Designing a nanobody against a probable 2-phosphosulfolactate phosphatase from Deinococcus

Target sequence: MKLRVDLLPHGNYSDTVLVIDVLRATTTAVTYLERGAESLLLTSSPDVALSLKWQPGVHDDAGEAVRNEQYLLGGERGGLAIPGFDFGNSPQEASQQNFTGKTIIMNTTNGTAAAHIAAQSGSRVLLASLTNAHAAARRAKALAVEEIAIVCAGTDGRVGLEDVYAAGVIAEYLLALGELSVDDGARIALTLRRSAGNPLEALSSSQHGQTLEKLGLGEDVRYAAQVSESTLVPVMSEVQDIEGALRFVAAT

Starting nanobody, numbered sequentially along the chain: QVQLVESGGGSVQAGGSLRLSCAASGVTSSITGMGWFRQAPGKQREFVAAIRVLDGETYYADSVKGRFTITRDNAKNTMYLQMDSLKPEDTAVYYCNAQTKLPNGWLEHYWGQGTQVTVSS

Structure prediction before any mutation:
């Protein structure tokens, strides 16, 4: 069994993939499902996301446009909510809500794009963060045949320290579960994890963590630094019925 | 609690310019962001541009980058969209959007009625 860590998303994954965008998209995705969301739709663009909510072809008996009350739009550009969306991308704020009966349509700057890259060659895609790190590792080990790939989303095409740190934590769990040969990306992630013992310090010192602090979103950095408090793993569903979207459901 | 009124729509020849305005009234101190969407006949509504109140940061759809400029006058609670180098493909109804953030993190949306922009070749 091979363990591969890609510090940025590259397209060629044929087995099992763990996608990481720890600040904030994959942390938020775990939180939505923990708070009762039935599924997530990770969309390729804000336009795809908006078309599910405001399409003018759905009308009631009086001729009024009907909003799909089961869909909620969540996402961000530049760290803050997209105009027209129902919710931003804060996992701390999501952790205080009840999403029972809802499907969360997500679009984010980096994380949703990384998930689409991971899925394009027929791999099984899981979403991972620090908050589900142990459960994500166990699920990936159970599903993989020959290779587990950890795919870091990065930030605007650049390596993110926070994602690589989270990849190192997950790689440690995977190595504890059984024998794996590691690539250089995995060795880099493990080295970073071993040199940085405190998750909050690693996330807070990252460029993206500092950007979130400046935006007044520092509670999300603290929330995302919680390790293995969730047993919930978002798994790409076998049912994919919307073009431009990937459906994820909870597995425990 | 927030009302939005668009103005500045109209007809123009390709290569021309228009400036849209969106005036917000009511409980405007809670607005966290404003933006423009558009919808052409037979097409889905699409994002055009947005501006954040907190830091003034702007965001544009790829199809309008370099041609459209969003600005906001904080004192008047008015947002503007300067549309230059207009193309027939920009023909649409343009909608103003404003959002407020509730204490629980939810965003409450306000929409204008829309203003028609028509670009002839």
């Amino acid at each position: 069994m091979k363990l591969r860590v890609d510090l940025l998303p590259h397209g060629n994954y044929s087995d099992t993939v763990l996608v990481i965008d720890v600040l904030r998209a994959t942390t938020t995705a775990v939180t939505y499902l923990e708070r009762g969301a039935e599924s997530l739709l990770l969309t390729s663009s804000p336009d795809v996301a908006l078309s599910l909510k405001w399409q003018p072809g759905v009308h009631d008996d009086a001729g009024e446009a009907v909003r799909n009350e089961q869909y909620l739009l969540g996402g961000e550009r530049g760290g803050l909510a997209i105009p027209g969306f129902d919710f931003g991308n804060s996992p701390q704020e999501a952790s205080q809500q009840n999403f029972t009966g809802k499907t969360i349509i997500m679009n984010t700057t980096n994380g949703t794009a990384a998930a689409h890259i991971a899925a394009q060659s027929g791999s099984r895609v899981l979403l991972a963060s620090l908050t589900n790190a142990h459960a994500a590792a166990r699920r990936a080990k159970a599903l993989a045949v020959e290779e587990i790939a950890i795919v870091c989303a990065g930030t605007d095409g650049r390596v993110g320290l926070e994602d690589v740190y989270a990849a190192g934590v997950i790689a440690e769990y995977l190595l504890a579960l059984g024998e794996l040969s590691v690539d250089d990306g995995a060795r880099i992630a493990l080295t970073l994890r071993r040199s940085a013992g405190n998750p909050l310090e690693a996330l807070s010192s990252s460029q993206h963590g500092q950007t979130l602090e400046k935006l007044g979103l520092g509670e999300d950095v603290r929330y995302a630094a919680q390790v293995s408090e969730s047993t919930l793993v978002p798994v790409m569903s076998e049912v994919q019925d919307i073009e431009g979207a990937l459906r994820f459901v909870a597995a425990t | 609690q927030v009302q939005l009124v668009e103005s500045g729509g109209g007809s123009v020849q390709a290569g021309g310019s228009l400036r849209l305005s969106c005036a917000a009234s009511g409980v405007t101190s809670s607005i966290t962001g404003m933006g423009w969407f558009r919808q052409a006949p037979g097409k889905q509504r699409e994002f055009v541009a947005a501006i954040r109140v907190l830091d003034g940061e702007t965001y544009y759809a790829d199809s309008v980058k370099g041609r459209f400029t969003i600005t906001r006058d904080n004192a008047k609670n008015t947002m503007y969209l300067q549309m230059d180098s207009l193309k027939p493909e920009d023909t649409a109804v343009y909608y103003c959007n404003a959002q407020t953030k509730l204490p629980n993190g939810w965003l409450e949306h306000y929409w204008g009625q829309g203003t028609q922009v028509t670009v002839s070749s």

None of these binders was made or tested; all structures and binding outcomes are predictions.

1. Problem: In which direction, if any, does the binder edit R52E move binding? Solution: Downward: predicted binding deteriorates, so the starting design remains the parent, the design on which edits are made. In CDR2, R52 hydrogen-bonds to the backbone of target G78 and lies against target L80. The variant cannot be placed reliably. Glutamate probably suits this loop poorly because it cannot donate hydrogen bonds to backbone carbonyls.

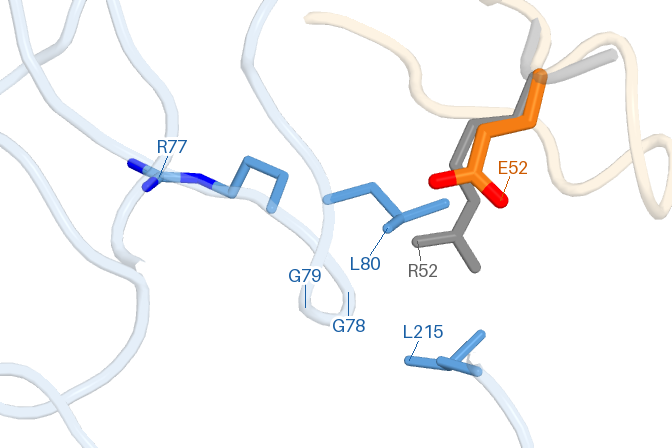
R52E laid onto the parent's pose, with the old side chain gray, the new one orange, and target residues including G78 and L80 blue. Only one of the repeated predictions is pictured each time, with dashes for its possible hydrogen bonds; the text follows the consensus of the predictions, so the two can differ.

2. Problem: After D55I, does the binder attach better than before? Solution: No, it is predicted to attach less well, and the parent stays. D55 in CDR2 only grazes target L215, and the variant has no dependable pose. So slight a contact does not explain the loss.

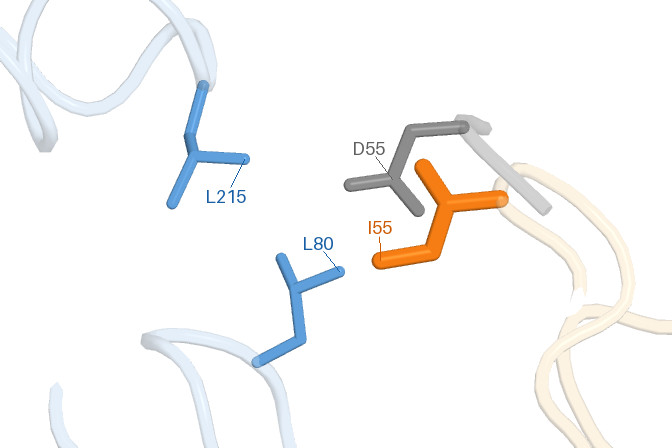
D55I beside target L80 and L215.

3. Problem: Is Q99M likely to harm binding? Solution: No, it is predicted to help, and the variant becomes the parent. Q99 in CDR3 skims the target loop from A81 to G84, whereas methionine rests on P83 and G84. The pose shifts: binder R52 gains a hydrogen bond to the target's L80 backbone and contact with P83, while binder Y59 reaches target I82. Removing a long polar side chain may let the binder settle against this largely nonpolar stretch.

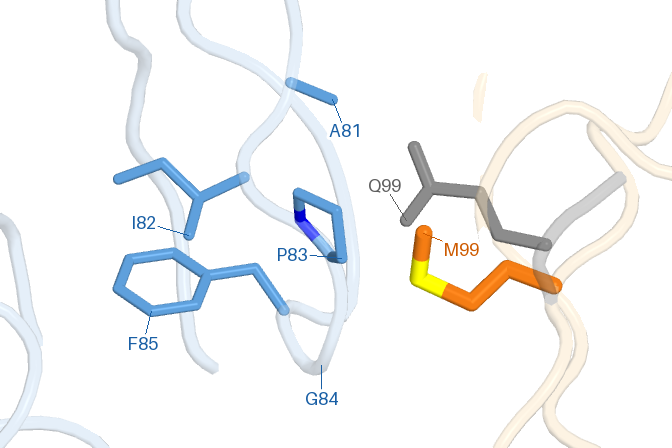
Q99M beside the target loop from A81 to F85.

4. Problem: What is the expected outcome of M99S relative to the parent? Solution: Predicted binding is comparable, and M99 is retained. Serine gives up the packing on target P83 and only brushes G84, but binder R45 and F47 gain contacts with target W54 and D47, respectively. Methionine's bulk therefore seems dispensable, and the previous gain may owe more to removing glutamine.

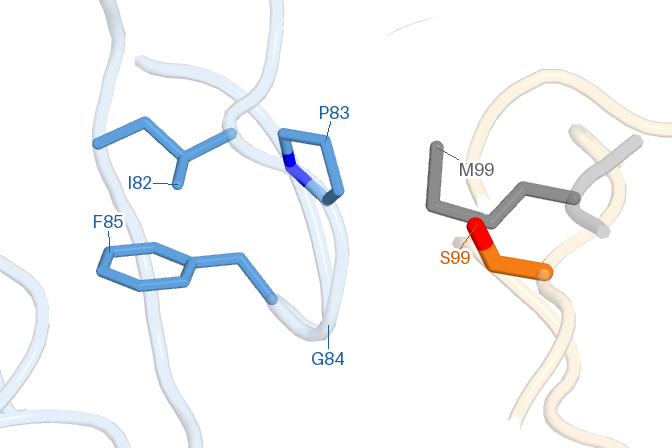
M99S near target P83 and G84.

5. Problem: Is the L107R variant expected to keep, gain or lose binding? Solution: It is expected to lose a great deal, and is dropped. L107 in CDR3 sits against target F85, D86 and F87, with a backbone hydrogen bond to D86. Arginine leaves no trustworthy pose. Despite the nearby aspartate, this aromatic patch appears to prefer a hydrophobic partner.

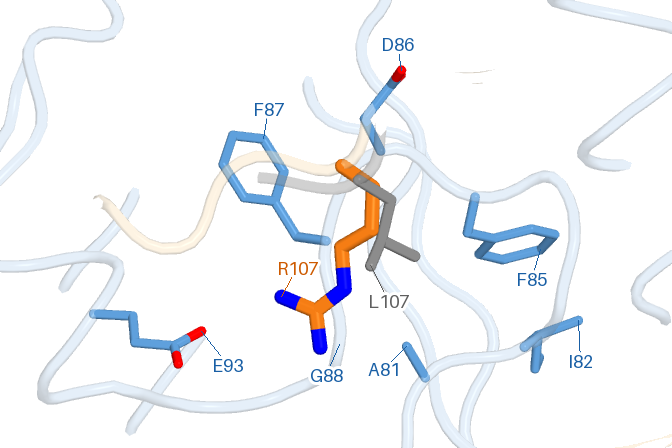
L107R with target F85, D86, F87 and their neighbors.

6. Problem: Does G105P do anything to binding? Solution: Yes, it greatly weakens predicted binding, so glycine stays. G105 in CDR3 has only glancing contact with target D86, F87 and E93, and the variant's placement is uncertain. Proline's ring may forbid a backbone shape that this loop needs.

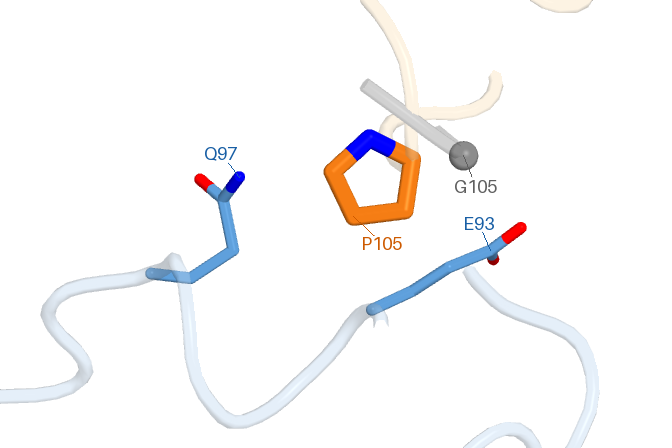
G105P near target E93 and Q97.

7. Problem: Which way, if at all, does binding change with G105N? Solution: Sharply downward in the prediction, and the parent is unchanged. Again, glycine's faint contacts give way to an unresolved pose. Asparagine tolerates many turn shapes, so this result suggests that the position needs glycine's particular flexibility or has no room for a side chain.

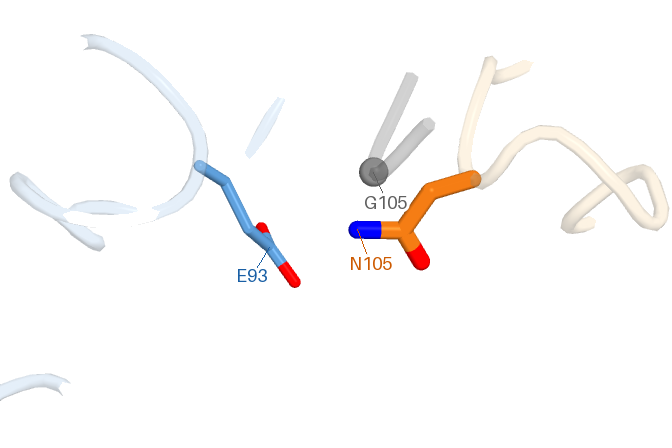
G105N laid onto the parent's pose, near target E93.

8. Problem: Does R52Q make the binder attach better? Solution: No, it is predicted to attach about as before, and R52 stays. Arginine hydrogen-bonds to the backbone of target R77 and L80 and leans on P83. Glutamine instead bonds to the backbone of target A81 and lies against L80, while binder M99 picks up target I82. A neutral hydrogen-bond donor apparently serves as well as a charged one.

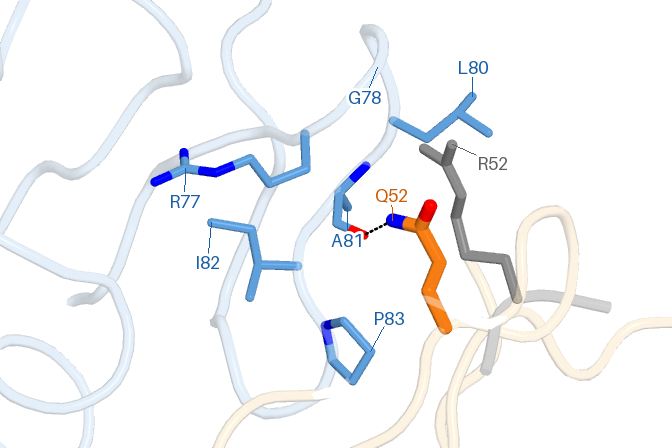
R52Q with target residues including R77, L80, A81 and P83.

9. Problem: Are R52K, Y59E and N104F together likely to be harmful? Solution: Yes, they are predicted to be very harmful, and none is kept. In the parent, R52 bonds to the target backbone, Y59 in CDR2 covers target I82 and P83, and N104 in CDR3 lightly meets target E93 and Q97. The variant has no reliable pose. Putting a charge against I82 and P83 is a plausible cost, but this step cannot separate the edits.

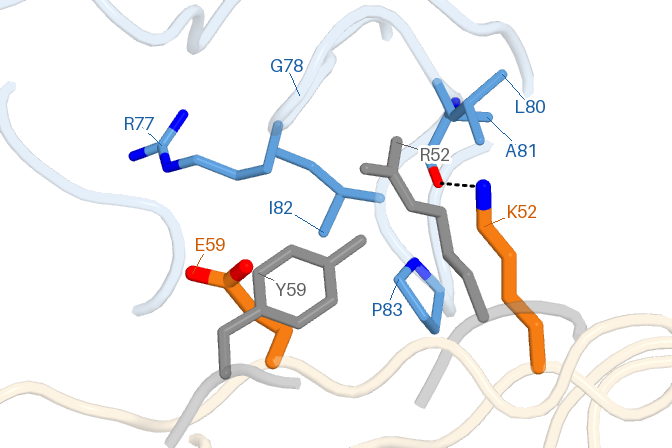
Y59E and R52K near target R77, L80, I82 and P83.

10. Problem: How is K101F expected to compare with the parent? Solution: Predicted binding is severely impaired, and the edit is discarded. K101 in CDR3 forms a salt bridge with target E93, whereas the variant cannot be positioned with confidence. The loss might reflect the missing bridge, but a bulky aromatic ring could simply fit this loop badly.

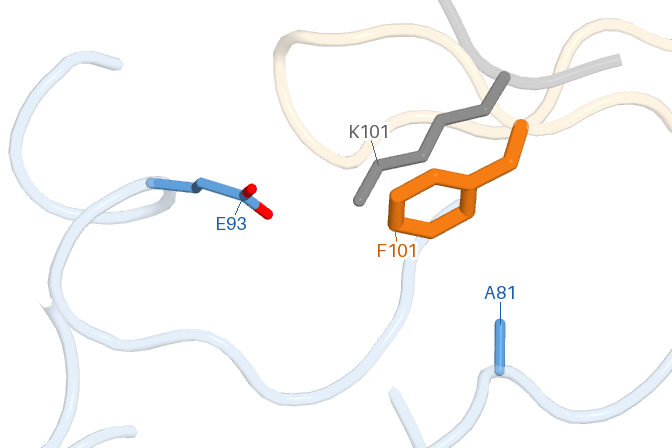
K101F with target A81 and E93.

11. Problem: Should L107F keep, gain or lose binding? Solution: It is predicted to gain, and becomes the parent. Phenylalanine preserves the backbone bond to target D86 and the packing on D86 and F87, while trading F85 for A81. Binder F47 also meets target D47, and binder W106 meets target F99. A larger hydrophobic ring probably fills this patch better.

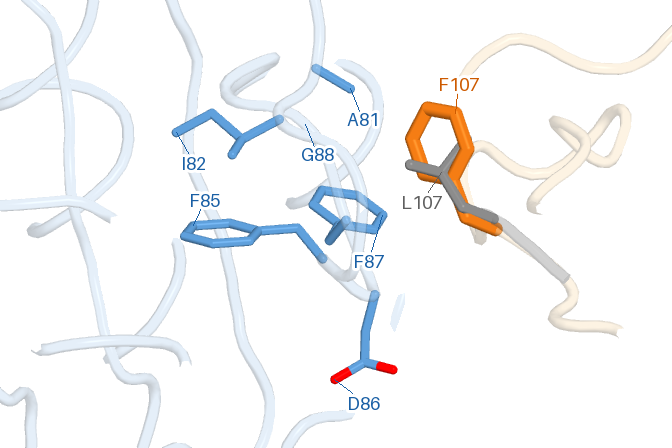
L107F among target A81, F85, D86 and F87.

12. Problem: Has D55E any effect on binding? Solution: Yes, it weakens modelled binding, so the parent stands. D55 now has no lasting target contact, and the longer glutamate just reaches target L80. These contacts offer no clear reason for the decline.

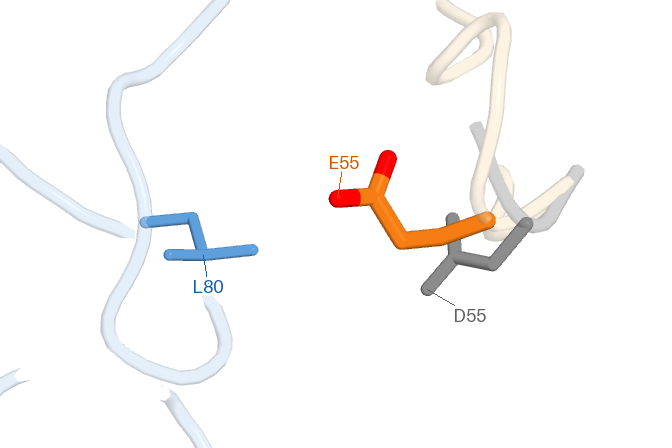
D55E near target L80, with the parent laid onto the new pose.

13. Problem: In which direction, if any, does Y59E alone move binding? Solution: Steeply downward, by prediction, and tyrosine is retained. Y59 spreads across target P46, R77, I82 and P83, while glutamate merely grazes R77. The pose shifts, and binder F47 loses target D47. A carboxylate seemingly cannot replace a broad ring against prolines and isoleucine, even with an arginine nearby.

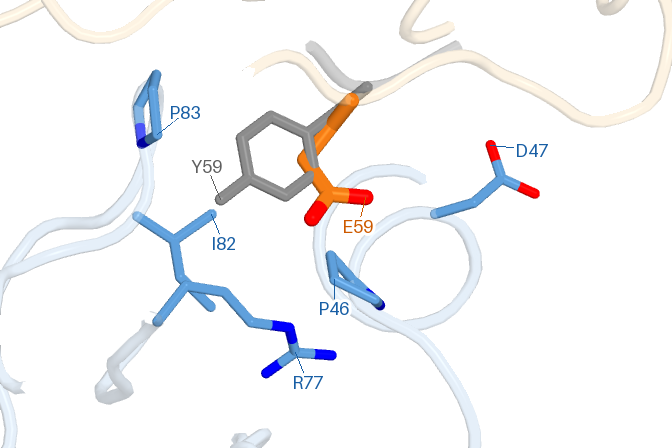
Y59E with target P46, D47, R77, I82 and P83.

14. Problem: With R52Q, D55E and K101P together, does the binder attach better? Solution: Yes, it is predicted to attach far better, and all three edits enter the parent. Q52 keeps contact with target L80 and P83 without arginine's hydrogen bonds, and E55 now rests on L80. P101 gives up the salt bridge to target E93 and makes no steady contact. Binder E46, F47 and Y59 gain target P56, W54 and D47, respectively, while binder F47, Y59 and N104 lose target D47, R77 and Q97. Proline may stiffen CDR3 in a useful shape, but it is never tried alone. Since R52Q was neutral and D55E unfavorable as single edits, the credit belongs to the combination.

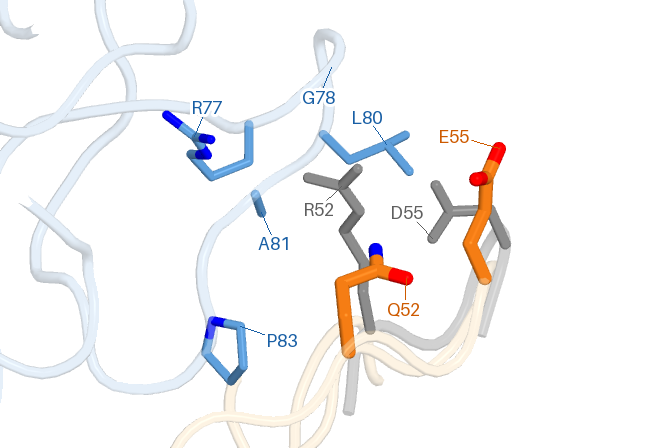
R52Q and D55E near target R77, L80, A81 and P83.

15. Problem: Is F107H likely to damage binding? Solution: Yes, the predicted damage is large, and F107 stays. Histidine retains target A81 and the backbone bond to D86, but loses the packing on F85, D86 and F87. Binder E46, F47 and E55 also release target P56, W54 and L80, although binder F47 and Y59 regain target D47 and R77. A polar ring appears inadequate here, consistent with the arginine result.

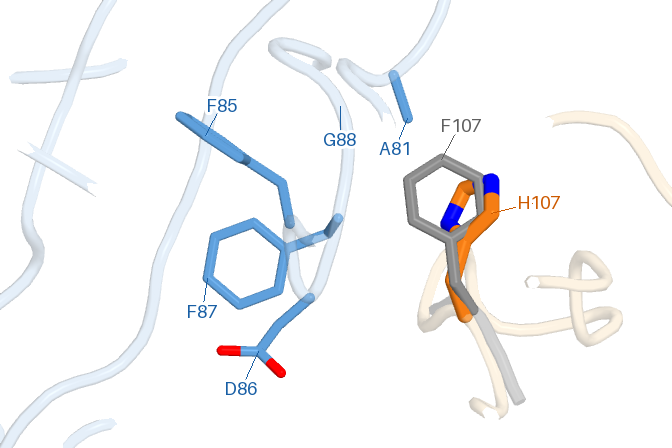
F107H with target A81, F85, D86, F87 and G88.

The best design carries R52Q, D55E, Q99M, K101P and L107F. It has a confidently modelled interface and is predicted to bind far better than the start.

Final sequence: QVQLVESGGGSVQAGGSLRLSCAASGVTSSITGMGWFRQAPGKQREFVAAIQVLEGETYYADSVKGRFTITRDNAKNTMYLQMDSLKPEDTAVYYCNAMTPLPNGWFEHYWGQGTQVTVSS

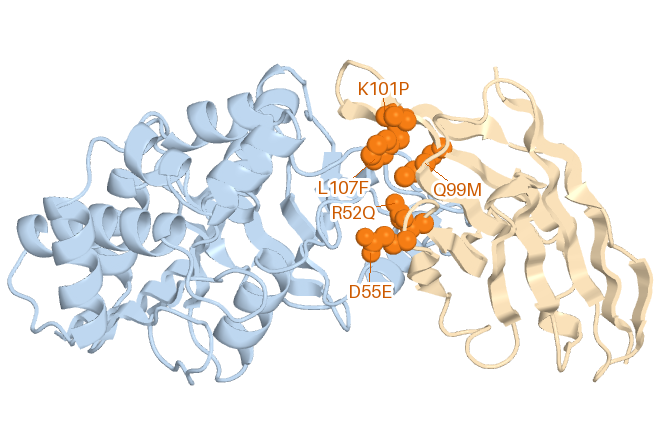
The final complex, with the target pale blue, the binder pale orange, and side chains that differ from the start as orange spheres.

The predictions favor a binder that covers the target loop from L80 to F87 with hydrophobic side chains and hydrogen-bonds to its backbone. Binder position 107 does best with phenylalanine, ahead of leucine, and position 59 favors tyrosine against target P46, I82 and P83. Binder W106 and H109 also grip this loop, and framework residues F37, R45, F47 and W111 surround target W54, although no edit tests them.

Elsewhere on the binder, the predictions favor glycine at 105, methionine or serine at 99, and arginine or glutamine at 52. E55 and P101 are supported only together with Q52. They argue against arginine or histidine at 107, glutamate at 52 or 59, isoleucine at 55, phenylalanine at 101, and proline or asparagine at 105.